Designing a minibinder against Mesorhabditis gluconokinase

The surface this binder covers is built mostly from helices and the loops beside them, with exposed hydrophobic side chains lying among charged and polar ones. It belongs to gluconokinase from Mesorhabditis, and the binder is a helical miniprotein of 64 residues.

Target sequence: MPVLDFPAIIYVMGTSGSGKSTIGEALAKKLPIGYAFIDGDHFHPPENREKMAKGIPLNDADRLPWLCAIHDHAQAHKKLVVACSALKSTYRAILRENLDAFFVFLKVDREILKQRMESRVGHFISPTLLDSQLATLEHPKDEPNFLIVQNNGELAVDRLVEEIIERIDERGNE

Starting binder: QRNREEARALFKLVFSALEEYRRRRAAADDGSGDDDDDDDSPSDEEIIRIFIRAFRIILRPLRQ

All structures and changes in binding described here are computed predictions, and none has been checked by measurement. Each round makes replacements in the parent sequence, the best binder so far, and is judged against it.

Round 1 combines A9G and A17P in the binder's first helix with D39N in its second. The starting binder has no reliable placement on the target, so the old residues have no contacts to describe. The set is predicted to impair binding, and the placement stays uncertain. Glycine and proline both tend to destabilize helices, which may contribute.

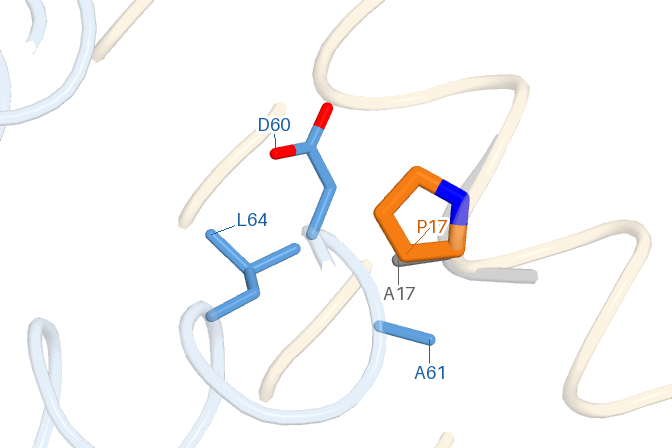
A17P near target D60, A61 and L64, with the old side chain gray, the new one orange and target residues blue. These views use one predicted model apiece and draw its polar contacts as dashes; the description keeps to bonds found in a majority of the models.

Round 2 tries E6Q in the first helix, again with no defined contacts beforehand. It is expected to enhance affinity greatly and becomes the parent sequence. The binder now settles on the target, with Q6 against target A93. Target E97 lies nearby, so removing a negative charge while keeping a polar side chain plausibly relieves repulsion.

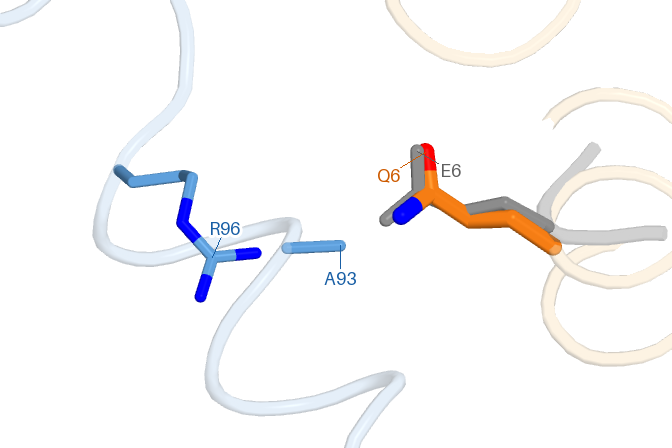
E6Q with target A93 and R96.

Round 3 brings together Q6M, A9R and R53Q. Q6 rests on target A93, and A9 grazes target T90. R53, in the third helix, lies against target C68 and H71, hydrogen bonds to that histidine and forms a salt bridge with target D72. The trio is predicted to impair binding severely, and the binder loses its defined position. Giving up the salt bridge could be costly, but the other replacements may matter as much.

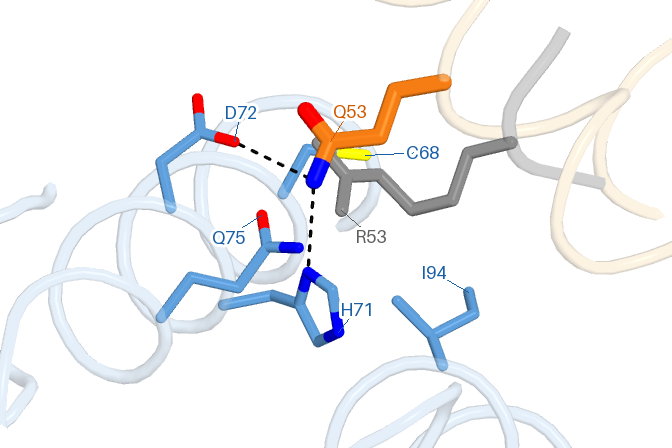
R53Q with target C68, H71, D72, Q75 and I94.

Round 4 tests A9L, D39E and I57M. A9 is at the edge of target T90, D39 sits against the like-charged target E47, and I57 in the third helix covers target A93, I94 and E97. A large reduction in affinity is expected. No dependable complex emerges, leaving no contacts from which to assign a cause.

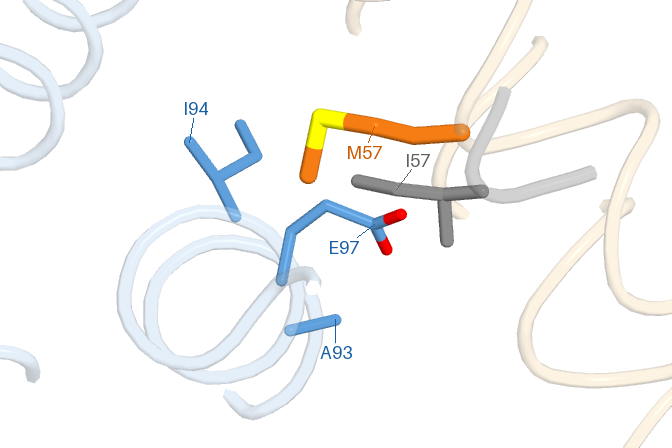
I57M with target A93, I94 and E97.

In round 5, A9L is joined by Y21F and D38E. A9 skims target T90, Y21 in the first helix touches target A61 and hydrogen bonds to its backbone, and D38 has no lasting contact. Together they are predicted to impair binding. F21 meets target A61 and P65 but lacks the hydroxyl for the hydrogen bond, while L9 still only brushes target T90 and E38 finds no partner. The lost bond is one possible cause.

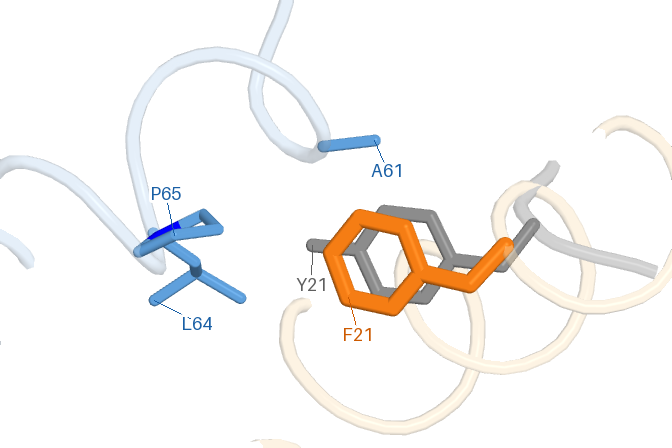
Y21F with target A61, L64 and P65.

Round 6 pairs I50A with A54V in the third helix. I50 lies on target L64 and P65, whereas A54 makes no steady contact. The pair is expected to reduce affinity. A50 touches target L64 and C68, V54 reaches target I94, and binder F51 picks up target L64, but binder L10 loses target I94. The rearranged hydrophobic packing apparently fits less well.

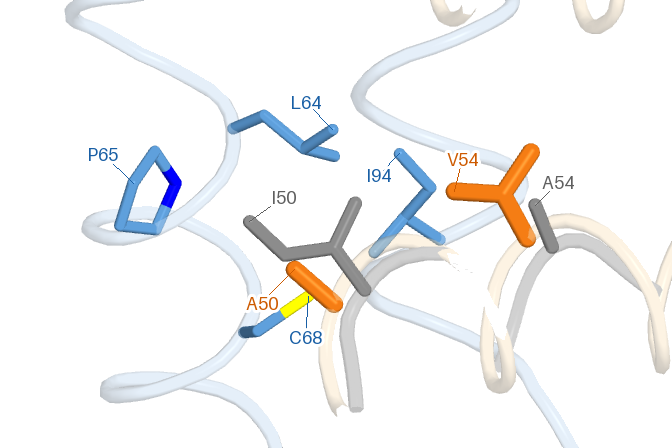
I50A and A54V with target L64, P65, C68 and I94.

Round 7 puts I50A with F51L, changing the residue over target L64 and P65 and a neighbor with no consistent target contact. This is predicted to impair binding sharply, and the binder can no longer be placed reliably. Shrinking adjacent hydrophobic residues may leave this parent sequence with too little support.

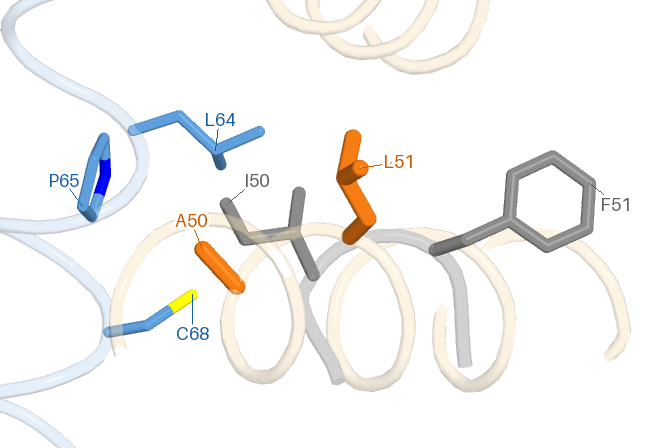
I50A and F51L with target L64, P65 and C68.

Round 8 takes A9L alone, replacing the alanine that just reaches target T90. It is expected to reduce affinity greatly, with no settled arrangement on the target. Leucine may be hard to accommodate as the binder currently sits, although the complex survives with it in round 5, so its effect seems to depend on the surrounding sequence.

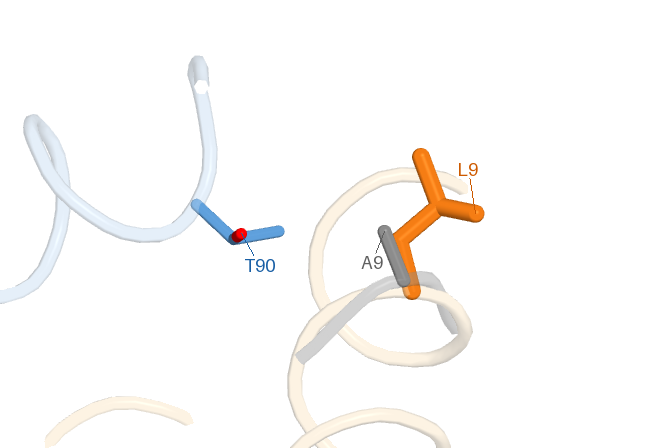
A9L with target T90.

Round 9 isolates I50A, trimming the side chain that covers target L64 and P65. The replacement is predicted to impair binding heavily, and the docking becomes uncertain. This parent sequence probably relies on the bulk of isoleucine, which would also fit rounds 6 and 7.

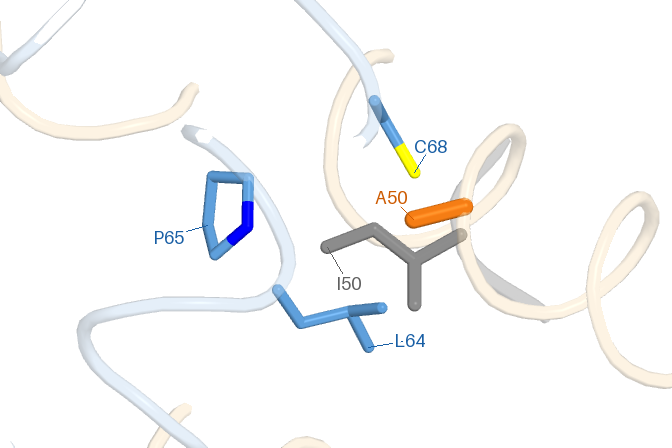
I50A with target L64, P65 and C68.

Round 10 combines A9L, E20D and I50A. Beforehand, A9 grazes target T90, E20 in the first helix touches target A61, and I50 covers target L64 and P65. The combination is predicted to improve binding and becomes the parent sequence. The binder shifts, bedding L9 against target S89, T90 and A93 and leaving A50 on target P65. D20 contacts target N59 and A61 and hydrogen bonds to the backbone of target D60, despite their like charges. Binder Q6 gains hydrogen bonds to target R96 and the backbone of target A93. In exchange, binder L13 leaves target D60, and binder A17 and Y21 lose their contact and hydrogen bond, respectively, with target A61. The new seating probably accommodates two replacements that are unfavorable singly. E20D has not been tested alone, so the credit belongs to the set.

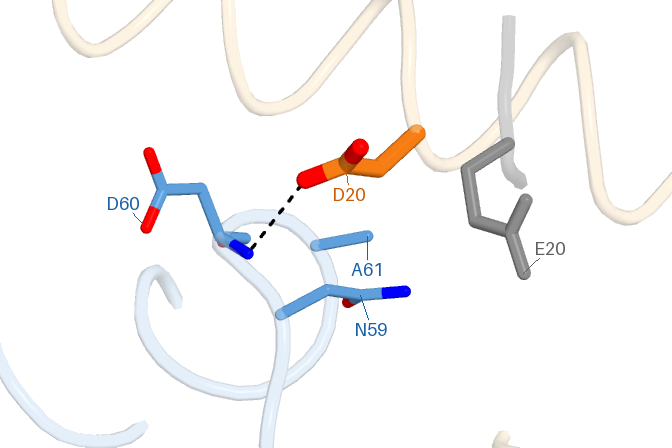
E20D with target N59, D60 and A61.

Round 11 tries L9F, where leucine sits against target S89, T90 and A93. A steep reduction in affinity is expected, and the binder has no clear placement. The rigid aromatic ring is probably too large for a spot so close to the target helix.

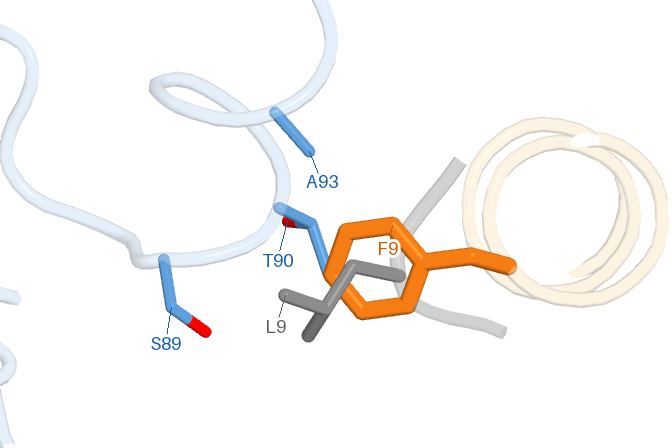
L9F with target S89, T90 and A93.

Round 12 makes I57Y, replacing an isoleucine that now touches target H71, I94 and E97. It is predicted to impair binding. Y57 keeps those neighbors and adds a hydrogen bond to target H71, while binder L13 trades target L67 for target D60. The new bond seems not to pay for fitting a ring here, though the contacts alone do not explain the loss.

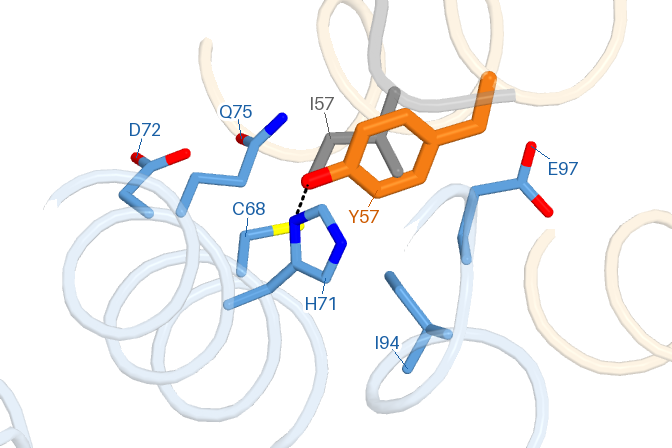
I57Y with target C68, H71, D72, Q75, I94 and E97.

Round 13 tests Q6W. The glutamine lies against target A93 and R96 and hydrogen bonds to target R96, E97 and the backbone of A93. The change is expected to reduce affinity drastically, and no reliable complex forms in the prediction. Tryptophan is bulky and cannot both donate and accept hydrogen bonds as an amide does, so it likely disrupts this network.

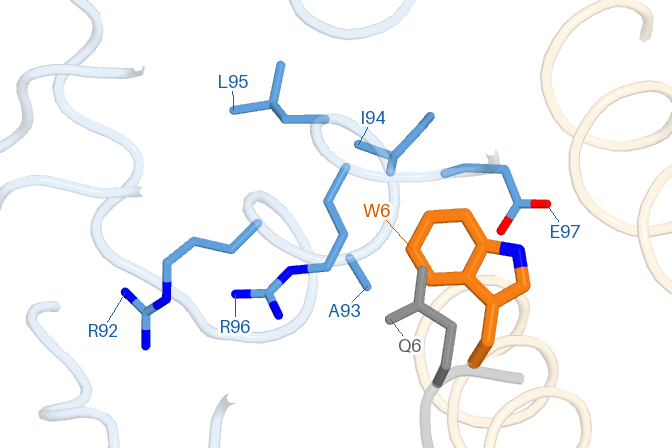
Q6W with target R92, A93, I94, L95, R96 and E97.

Round 14 introduces A17R, where alanine fits against target D60 and L64. This is predicted to impair binding greatly, leaving the binder's position unresolved. Although target D60 offers an opposite charge, there is probably too little room for arginine.

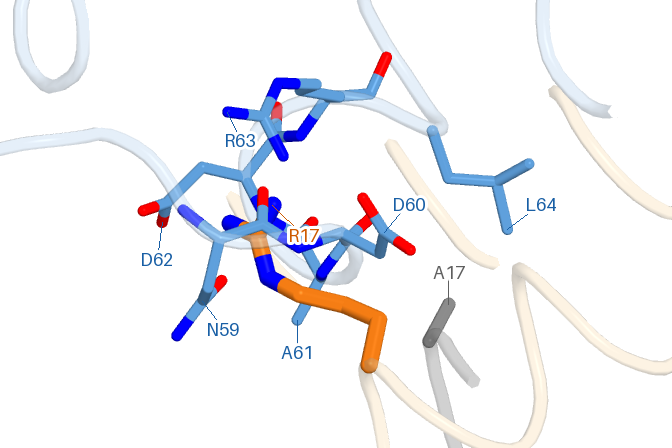
A17R laid onto the earlier design's pose, with target N59, D60, A61, D62, R63 and L64.

Round 15 makes R53K at the arginine that touches target C68 and forms the salt bridge with target D72. Predicted binding is essentially unchanged, and the parent sequence keeps arginine. K53 preserves both interactions and hydrogen bonds to target H71 and Q75, while binder I57 loses target H71. Either long, positive side chain appears to serve.

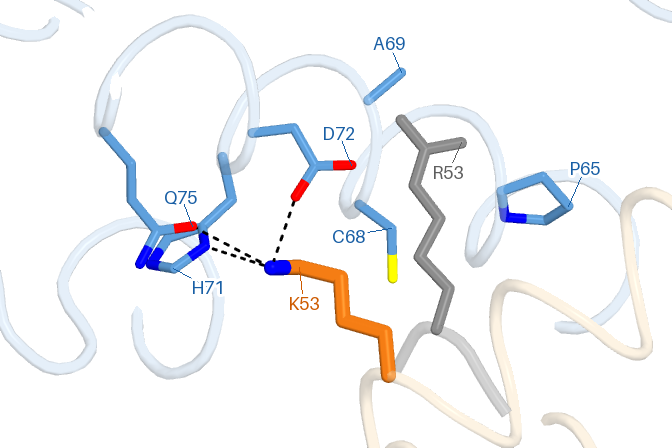
R53K with target P65, C68, A69, H71, D72 and Q75.

Round 16 tries L13I in the first helix, where leucine nestles among target L64, L67, T90, Y91 and I94. It is expected to reduce affinity. I13 keeps target T90, Y91 and I94 and touches target D60, but loses both target leucines, and binder I57 slips off target I94. Branching nearer the backbone probably keeps isoleucine from filling this pocket as well.

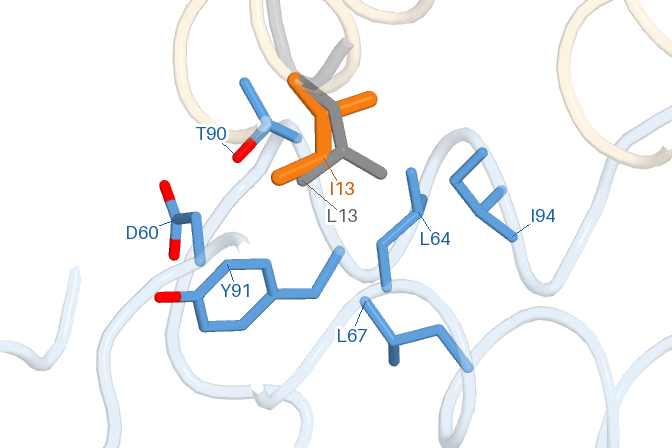
L13I with target D60, L64, L67, T90, Y91 and I94.

Round 17 tests R63I near the binder's C terminus, where arginine has no persistent target contact. No real change in affinity is expected, and the replacement is not kept. Isoleucine makes no steady contact either, consistent with a position outside the interface.

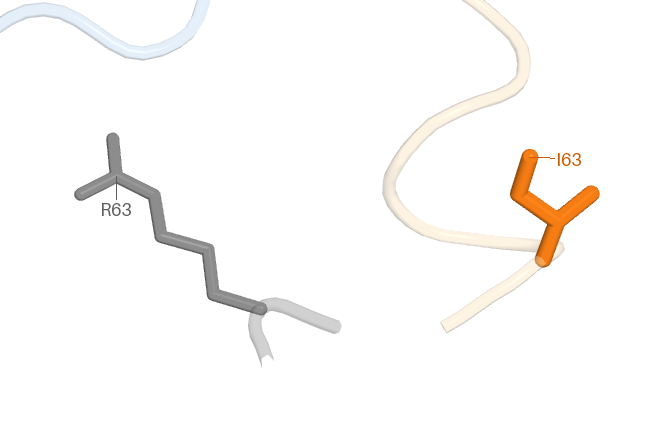
R63I with the old binder laid onto the new pose and no target residue close enough to draw.

Round 18 makes I57M alone, at the isoleucine against target H71, I94 and E97. It is predicted to improve binding and joins the parent sequence. M57 has the same neighbors. Elsewhere, binder R60 reaches target N98, binder L13 exchanges target L67 for target D60, and binder A54 leaves target L64. A flexible, unbranched chain may fit this site better than isoleucine or tyrosine. The same replacement appears in round 4, but with other changes and a different parent sequence.

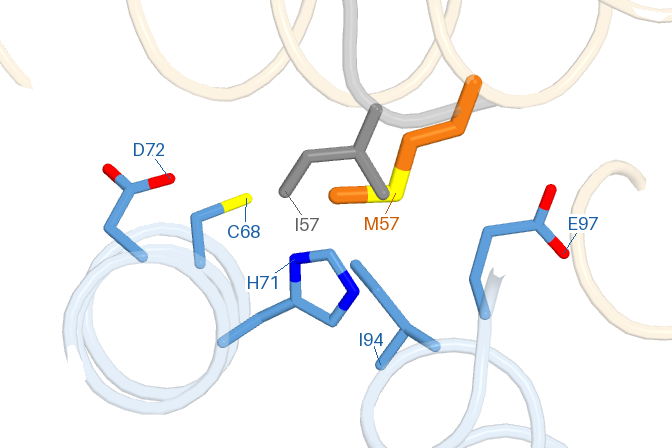
I57M with target C68, H71, D72, I94 and E97.

Round 19 pairs E46M and F51L in the third helix. Binder E46 lies on target P45 and P65, close to the like charge of target E47, and binder F51 touches target L64. The pair is expected to enhance affinity and is kept. M46 and L51 retain the packing partners of the old residues. Target E47 now forms a salt bridge with binder R24 and a hydrogen bond with binder S43, while binder D40 loses contact with target K51, a salt bridge to target K54 and an unfavorable approach to target E50. Removing a negative charge beside target E47 is a plausible benefit, though neither replacement is isolated.

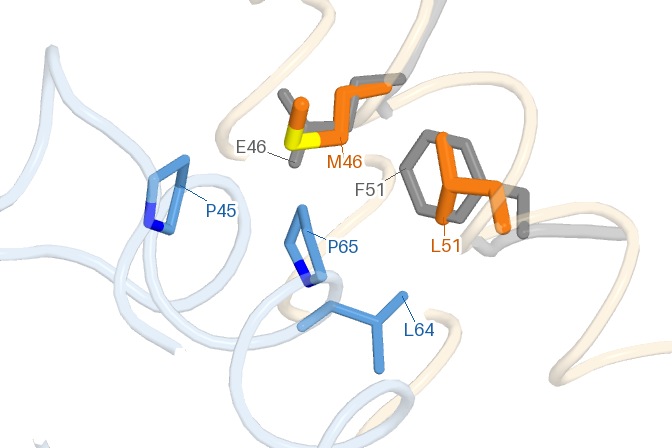
E46M and F51L with target P45, L64 and P65.

The best design overall carries E6Q, A9L, E20D, E46M, I50A, F51L and I57M. It has a confidently modelled interface and is predicted to bind far better than the start.

Final binder: QRNREQARLLFKLVFSALEDYRRRRAAADDGSGDDDDDDDSPSDEMIIRALIRAFRMILRPLRQ

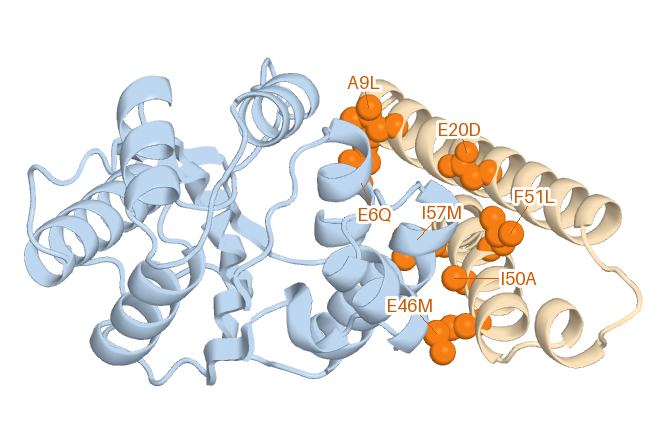
The final complex, with the target pale blue, the binder pale orange and side chains that differ from the start as orange spheres.

The predictions favor a binder that lays its first and third helices over the hydrophobic patch around target L64, P65, Y91 and I94. On the binder, that means leucine at 13, a small residue at 17 and flexible methionine at 57. Leucine at 9 and alanine at 50 are favored when introduced together with aspartate at 20, and methionine at 46 and leucine at 51 as a pair.

Around the rim, the predictions favor glutamine at binder position 6 for hydrogen bonds to target A93, R96 and E97, and arginine or lysine at 53 facing target D72. Binder R2 and R24 supply further positive partners for target E97 and E47. They argue against aromatic rings at binder positions 6, 9 and 57, isoleucine at 13, arginine at 17, and glutamate at 6 and possibly 46, near the target's own acidic residues.